Engineer: The target is a transcriptional regulator from Paenibacillus, possibly just one domain of it: MVLNRKRPFESVNKTNKVSRILKVQEFIDFFVLAEIIQQPRYVRELDELMVKHLQGIGVNVSYMSKRLDFMEQEGYITRFWDNEDKRHNHYCKITDTGTDYFKKLLQSVPDKVNEALMFYKSLDNYINKFGKVNFIK

The starting minibinder is: SRLIEFYASALKDYPSRSTVAFLNRLLLRAFRDGGVTKEEVEEAFERVRRKYPRFARQTERDMEELRRQ

Here is the predicted structure of the unmutated complex.
């Protein structure tokens, strides 16, 4: 304990709670694996499904491609073309190792989503009870 | 199918209400989209009812939804 001015109070209360918020990478991986375990899918299809199911909210296609590359590198998915001659769609298929990874995400992601919902709902109530604050601008 | 095998495997490893809720919704969604048959989903839900009685009520509600589709 070198400094008396450091306040552990804030690091204990707020930092721990906020650090439980779902990371974008975890969300993308969970979404992708949930969709491709149903059937193989290509990148544009995954992007369209995300927009469709999340009320017009999606992620940058480049970032989704980076996560697909990561998961392929880790052996969680494999890729194949719909037709070798035309190569219109490059499908992603989940592997056995990928299902183990998806089970780990399933253990944590729904709880992290629920915690994030509770946090933002509480913040919304706080803002509405105390009126607007200048940081909104 | 891989989804049905995943369903059984995930429940074996993590038998919780949230896992059952997610997996049952995933199966219903896959059925709507044509990725599994109605018979496959019914078999999966019936297996949960027999093996995990504590989830029977919530799974019965999902079975009713399946039959309405």
């Amino acid at each position: 304990m070198v400094l008396n001015r450091k306040r552990p109070f804030e690091s204990v209360n707020k930092t721990n709670k906020v650090s439980r918020i779902l990371k974008v990478q975890e969300f993308i991986d969970f979404f992708v694996l949930a969709e491709i375990i149903q059937q193989p899918r290509y990148v544009r299809e995954l992007d369209e499904l995300m927009v469709k199911h999340l009320q017009g909210i999606g992620v940058n296609v480049s970032y989704m491609s980076k996560r697909l590359d990561f998961m392929e590198q880790e052996g969680y998915i494999t890729r194949f073309w719909d037709n070798e001659d035309k190569r219109h769609n490059h499908y992603c298929k989940i592997t056995d190792t990928g299902t183990d990874y998806f089970k780990k995400l399933l253990q944590s992601v729904p709880d992290k989503v629920n915690e994030a919902l509770m946090f933002y709902k509480s913040l919304d109530n706080y803002i509405n009870k105390f009126g607007k604050v200048n940081f909104i601008k | 199918s891989r989804l049905i095998e995943f369903y059984a495997s995930a429940l074996k490893d993590y038998p919780s209400r949230s896992t059952v809720a997610f997996l049952n919704r995933l199966l219903l969604r896959a059925f709507r989209d044509g990725g599994v048959t109605k018979e496959e989903v019914e078999e999966a839900f019936e297996r949960v009812r027999r093996k995990y009685p504590r989830f029977a009520r919530q799974t019965e509600r999902d079975m009713e939804e399946l039959r309405r589709q």

Analyst: All structures and outcomes here are computed predictions, with no binding measurements behind them.

Engineer: The first design makes Ala30→Ser and Lys51→Arg in the binder. Ala30, in helix 2, rests against target Gln38, while Lys51 has no lasting contact. Could the pair boost affinity?

Analyst: Yes, it is predicted to boost binding, and this becomes the parent sequence. Ser30 only grazes target Gln38 and Arg51 stays off the interface, so the contacts don't explain the gain.

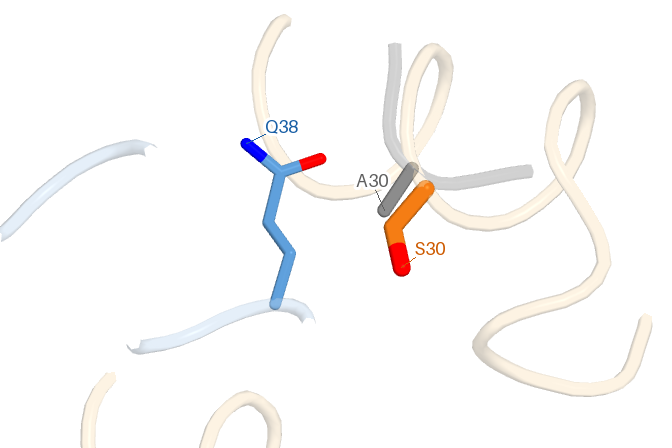
Ala30→Ser beside target Gln38, with the old side chain gray, the new one orange and target residues blue. The close-ups each come from a single predicted structure, whose polar contacts are dashed; the text counts only contacts that most of the models share.

Engineer: Next come Arg2→Glu, Asp13→Ser and Leu23→Asp. Arg2 hydrogen-bonds to the target's Ile94 backbone and pairs with its Asp96, Asp13 pairs with target Lys103, and Leu23 lies against target Leu106. Could these weaken the interaction?

Analyst: Yes, they are expected to weaken it greatly, and no reliable bound arrangement emerges. Glu2 would face a like charge, Ser13 cannot form a salt bridge, and Asp23 would put charge against a hydrophobic surface. Any of these could contribute.

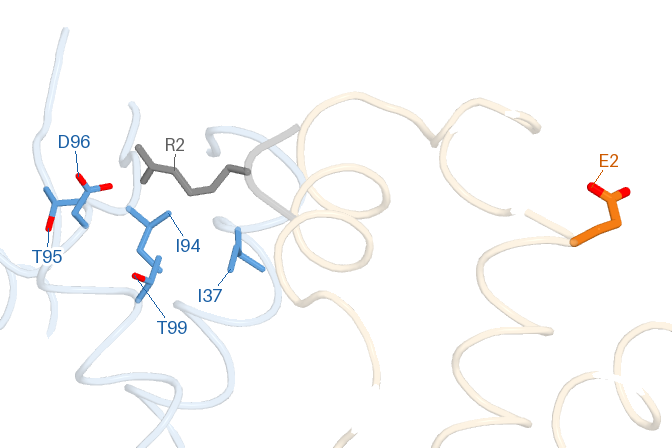
Arg2→Glu, laid onto the earlier design's pose, near target Ile37, Ile94, Thr95, Asp96 and Thr99.

Engineer: In helix 1, Phe6 nestles among target Ile37, Thr99, Phe102, Lys103 and Leu106, and Ser9 hydrogen-bonds to that lysine. Good or bad for binding: Phe6→Met with Ser9→Asn?

Analyst: Bad, by the prediction. Met6 keeps the other neighbours but loses target Lys103, which Asn9 hardly reaches. Loosening both holds on the lysine may be the cost.

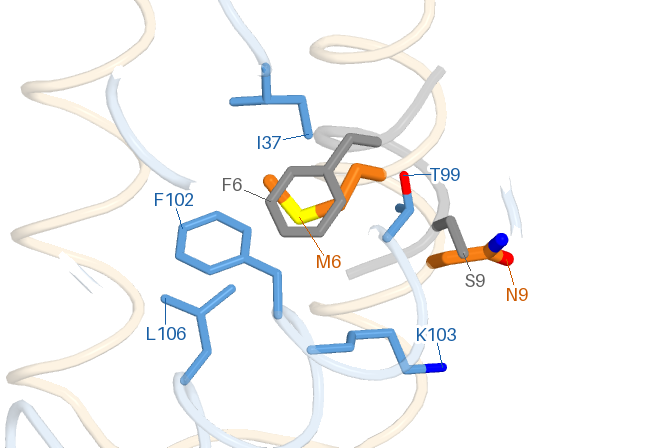
Phe6→Met and Ser9→Asn with target Ile37, Thr99, Phe102, Lys103 and Leu106.

Engineer: Take Ser9→Glu, Gly35→Leu and Arg54→Glu. Ser9 has its bond to target Lys103, while Gly35, in a loop, and Arg54, in helix 4, make no regular contact. Does this design hold on as well as before?

Analyst: Yes, and it is predicted to hold even better, so it becomes the parent sequence. Glu9 forms a salt bridge with target Lys103, Leu35 covers target Gln38 and Gln39, and the binder's Ser30 now hydrogen-bonds to Gln38. Glu54 stays clear. Charge pairing and extra buried surface could both help.

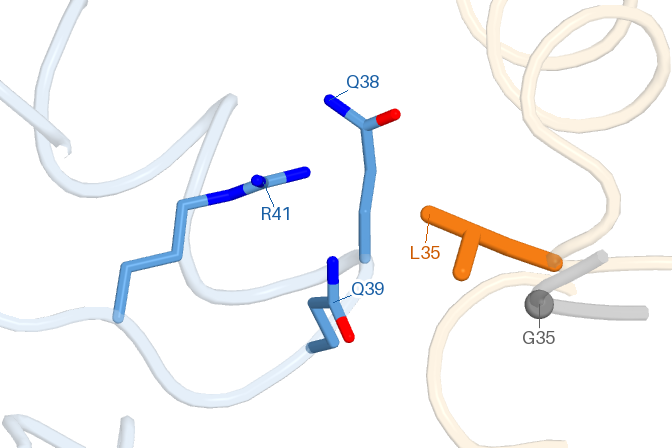
Gly35→Leu beside target Gln38, Gln39 and Arg41.

Engineer: Could Phe6→Leu with Leu26→Met raise affinity? Phe6 fills the target's pocket between Ile37 and Leu106, and Leu26, in helix 2, leans on target Gln38.

Analyst: No, the pair is predicted to reduce binding. Leu6 touches the same residues as phenylalanine, while Met26 leaves target Gln38 for Ala34 and Phe102. A smaller side chain may fill the pocket less snugly, but the shift at position 26 could matter too.

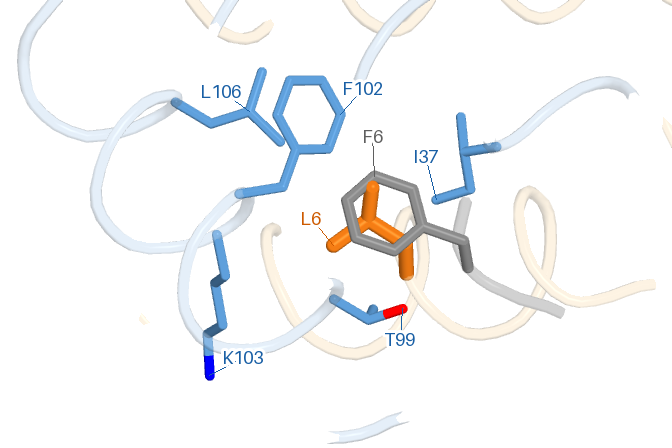
Phe6→Leu among target Ile37, Thr99, Phe102, Lys103 and Leu106.

Engineer: Could Leu26→Ile and Asp33→Gln weaken the interaction? Leu26 sits against target Gln38, and Asp33 has no consistent partner.

Analyst: Yes, the modelled interaction is weaker. Ile26 still meets target Gln38, and Gln33 only brushes that area. The binder's Phe22 loses target Phe102, but these small changes offer no clear explanation.

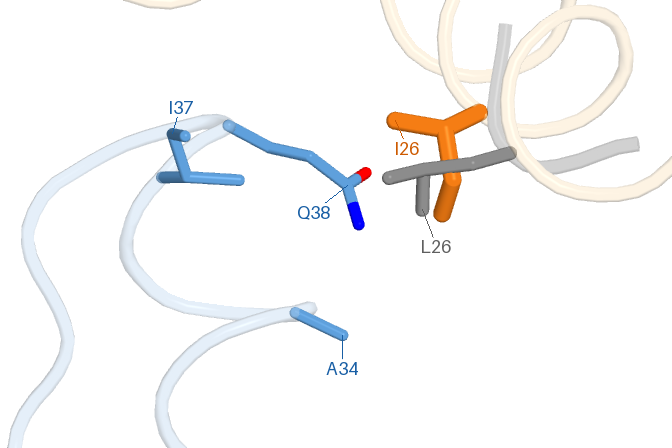
Leu26→Ile near target Ala34, Ile37 and Gln38.

Engineer: Back in helix 1, Leu3 contacts target Ile37, and Ala10 skims target Lys103 and Leu106. Good or bad: Leu3→Arg with Ala10→Gln?

Analyst: Very bad, in the prediction, which finds no dependable way to dock the binder. Arginine may be too polar for target Ile37, or glutamine too large for the space alanine occupies.

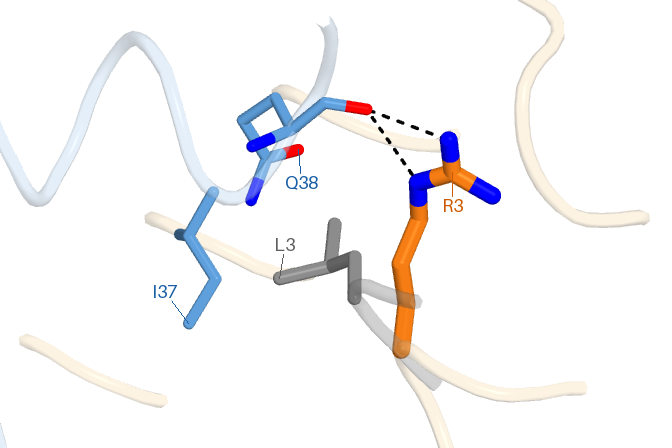
Leu3→Arg beside target Ile37 and Gln38.

Engineer: Now Glu9→Asp, Arg29→Gln and Leu35→Lys. Glu9 pairs with target Lys103. Arg29 pairs with target Glu35 and hydrogen-bonds to His53, though the target's positive Arg41 is close. The binder's Leu35 covers target Gln38 and Gln39. Does this design hold on as well?

Analyst: No, it is expected to hold on far less well. Asp9 keeps the salt bridge, but Gln29 loses both of arginine's partners. Lys35 hydrogen-bonds to target Gln39 while leaving Gln38, and binder Arg2 and Ser30 each lose a hydrogen bond. The changes at 29 and 35 look the likelier causes.

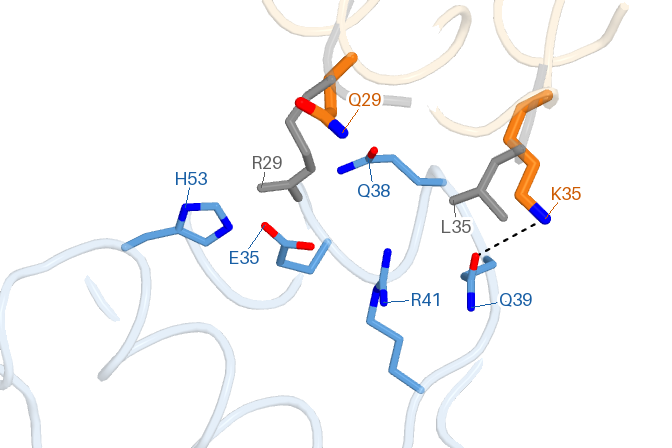
Arg29→Gln and Leu35→Lys with target Glu35, Gln38, Gln39, Arg41 and His53.

Engineer: Could Phe6→Leu, Tyr7→Leu and Ser16→Pro strengthen binding? Phe6 occupies the pocket by target Phe102, whereas Tyr7 and the loop residue Ser16 have no persistent target contact.

Analyst: No, they are predicted to reduce it sharply, leaving no trustworthy model of the complex. An earlier design with Leu6 still docked, so losing Tyr7 or stiffening the loop with proline may disturb the binder's own shape.

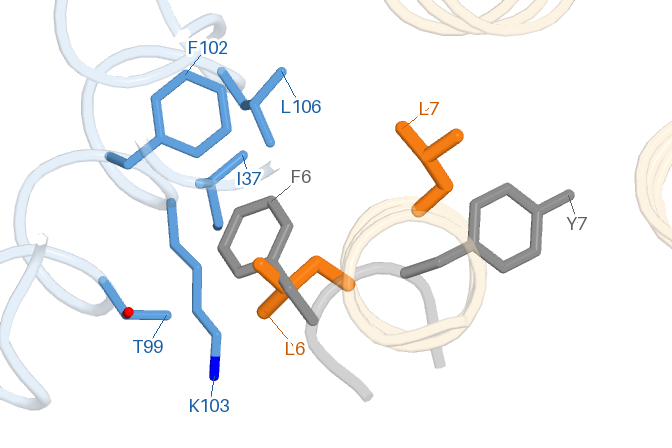
Phe6→Leu and Tyr7→Leu, with target Ile37, Thr99, Phe102, Lys103 and Leu106.

Engineer: Consider Arg29→Met, Asp33→Ser and Leu35→Lys. Arg29 engages target Glu35 and His53, Asp33 is free, and Leu35 lies over target Gln38 and Gln39. Could these weaken the interaction?

Analyst: Yes, they are expected to weaken it a great deal. Met29 has length but no charge for the salt bridge, Ser33 touches nothing consistently, and Lys35 keeps only target Gln39. Positions 29 and 35 again change together, so their effects cannot be separated.

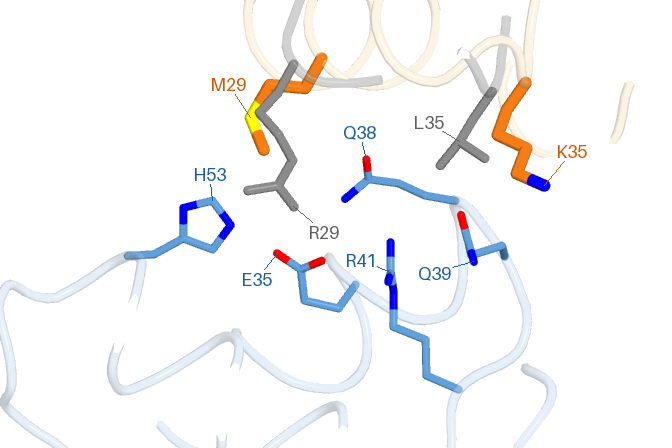
Arg29→Met and Leu35→Lys near target Glu35, Gln38, Gln39, Arg41 and His53.

Engineer: Good or bad: Phe6→Leu with Leu35→Arg? Phe6 sits in its pocket by target Phe102, and Leu35 on the target's two glutamines.

Analyst: Very bad, as modelled. Leu6 retains the pocket contacts, while Arg35 hydrogen-bonds to target Gln39 but gives up Gln38. Like lysine, it brings positive charge near target Arg41, which may add to any cost of shrinking residue 6.

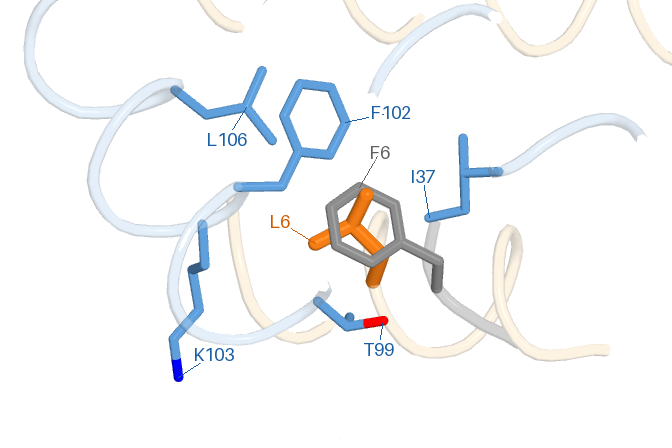
Phe6→Leu against target Ile37, Thr99, Phe102, Lys103 and Leu106.

Engineer: What about Leu35→Met alone, replacing the leucine on target Gln38 and Gln39? Does the binder hold on as well?

Analyst: No, its predicted hold is much poorer. Met35 keeps only target Gln39, and binder Arg2 loses its bond to the target's Ile94 backbone. This single substitution shows that the position is sensitive even without added charge. Leucine's particular shape may help seat the whole binder.

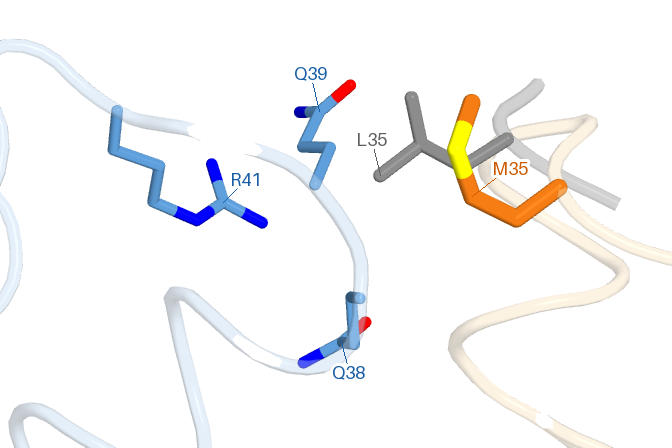
Leu35→Met beside target Gln38, Gln39 and Arg41.

Engineer: Could Leu3→Trp boost affinity? Leu3 rests on target Ile37.

Analyst: Yes, it is expected to boost binding, and Trp3 joins the parent sequence. It spans target Ile37 and Gln38, and the broad ring probably buries more surface. Binder Phe22 and Leu26 also gain target Ala34. Phe22 loses target Phe102, as in several poorer designs, so that contact seems dispensable.

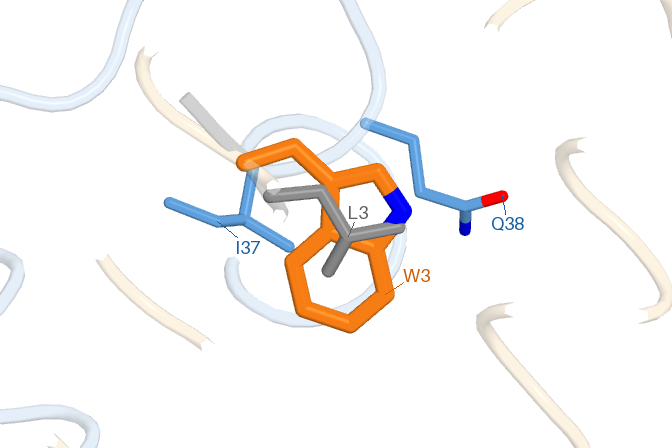
Leu3→Trp over target Ile37 and Gln38.

Engineer: Next are Trp3→Leu, Phe6→Ile and Gln58→Glu. Trp3 covers target Ile37 and Gln38, Phe6 fills the neighbouring pocket, and Gln58 has no regular partner. Could these weaken the interaction?

Analyst: Yes, the computed interaction is far weaker. Leu3 scarcely reaches target Ile37, Ile6 keeps only target Ile37 and Thr99, and Glu58 stays away. Binder Arg2 also loses its bond to target Ile94. Removing both rings probably leaves helix 1 poorly anchored.

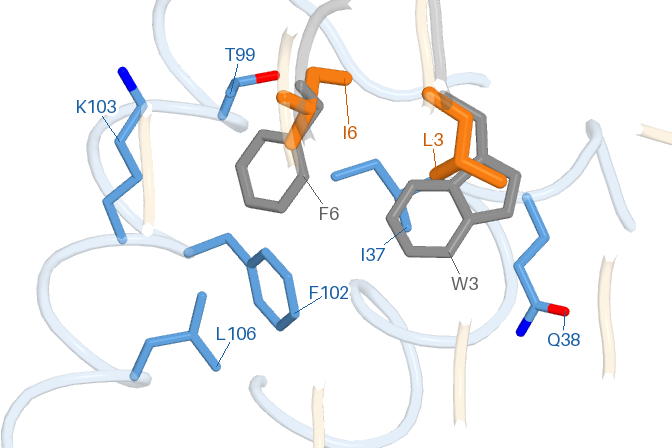
Phe6→Ile and Trp3→Leu with target Ile37, Gln38, Thr99, Phe102, Lys103 and Leu106.

Engineer: Good or bad: Phe6→Tyr with Leu35→Tyr? Phe6 reaches across its pocket to target Leu106, and Leu35 contacts target Gln38 and Gln39.

Analyst: Very bad, according to the prediction. Tyr35 keeps both glutamines and adds a hydrogen bond to target Arg41. Tyr6, however, shifts toward target Ile94 and loses Phe102, Lys103 and Leu106, while binder Arg2 loses its bond to Ile94. The pocket may not accommodate a hydroxyl, though Tyr35 could share the blame.

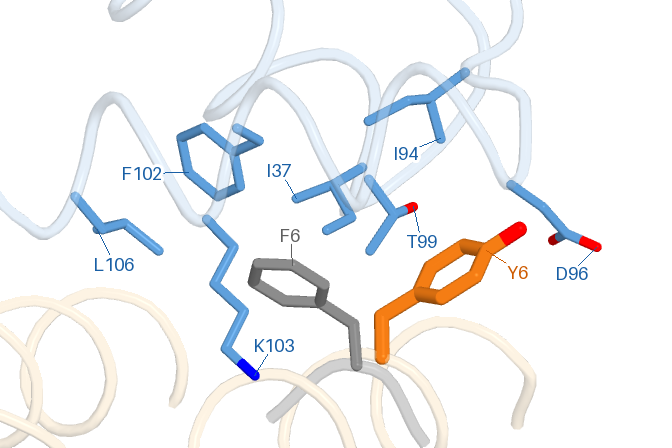
Phe6→Tyr near target Ile37, Ile94, Asp96, Thr99, Phe102, Lys103 and Leu106.

Engineer: Take Ala10→Gly, Arg29→Tyr and Leu35→Ile. Ala10 grazes target Lys103 and Leu106, Arg29 engages target Glu35 and His53, and Leu35 covers the target's glutamine pair. Does this design hold on as well?

Analyst: No, it is expected to hold on less well. Ile35 preserves both glutamine contacts, but Tyr29 finds no stable partner and Gly10 only brushes target Lys103. The lost salt bridge is a plausible cause, as is glycine's tendency to loosen a helix.

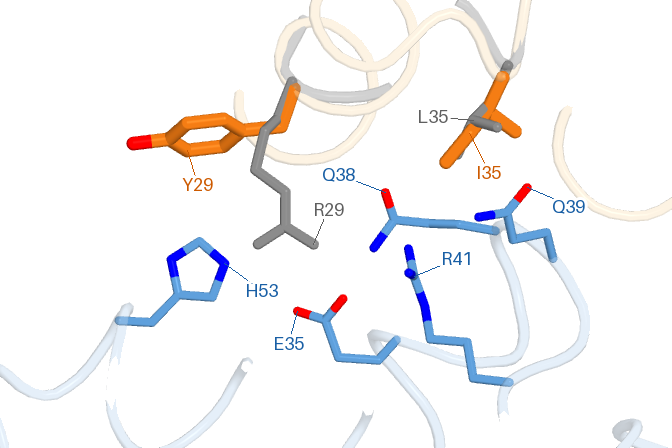
Arg29→Tyr and Leu35→Ile with target Glu35, Gln38, Gln39, Arg41 and His53.

Engineer: Could Asp13→Glu and Ser18→Asn raise affinity? Asp13 has no lasting contact in the parent sequence, and Ser18, in helix 2, just brushes target Pro110.

Analyst: Yes, they are predicted to boost binding, and both are kept. Asn18 settles against target Pro110 and hydrogen-bonds to Asp111, while Glu13 lightly touches target Lys103 and Gln107. Binder Ser16 also bonds to Asp111, but it does so in several poorer designs too. The longer reach of Asn18 may be what helps, though neither substitution appears alone.

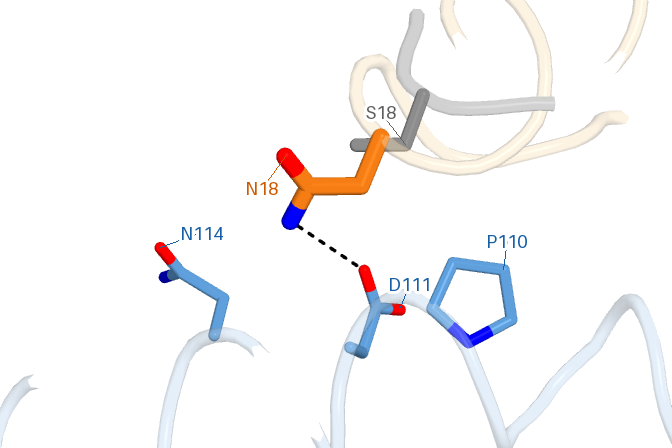
Ser18→Asn beside target Pro110, Asp111 and Asn114.

Engineer: Which design comes out best overall?

Analyst: That last one, which has a confidently modelled interface and is predicted to bind far better than the start. It carries Leu3→Trp, Ser9→Glu, Asp13→Glu, Ser18→Asn, Ala30→Ser, Gly35→Leu, Lys51→Arg and Arg54→Glu: SRWIEFYAEALKEYPSRNTVAFLNRLLLRSFRDGLVTKEEVEEAFERVRRRYPEFARQTERDMEELRRQ

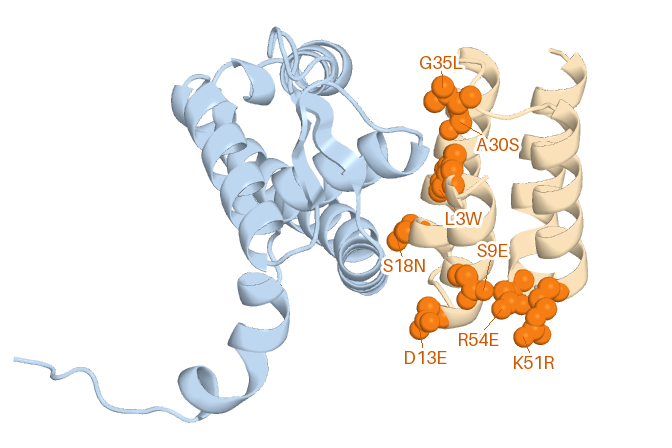
The final complex, with the target pale blue, the binder pale orange and side chains that differ from the start as orange spheres.

Engineer: So what does this target want from a binder?

Analyst: The predictions favor a hydrophobic centre, with binder Trp3 over target Ile37 and Gln38, and Phe6 in the pocket by target Phe102 and Leu106. Beside them, binder Phe22, Leu23 and Leu26 cover target Phe30, Ala34, Gln38 and Leu106. Position 35 favors leucine, against target Gln39.

Around the rim they favor matched polar groups: binder Arg2 for target Asp96 and the nearby backbone, Arg29 for target Glu35, Ser30 for target Gln38, and Ser16 and Asn18 for target Asp111. Glu9 arrives in an improved design, but its salt bridge is not among the final contacts.

The predictions argue against replacing Phe6, Arg29 or Leu35, and against putting charge on the hydrophobic face. Only the substitutions Leu3→Trp and Leu35→Met appear alone, so the other preferences are less certain. An extra hydrogen bond at the rim does not appear to make up for a poorer fit elsewhere.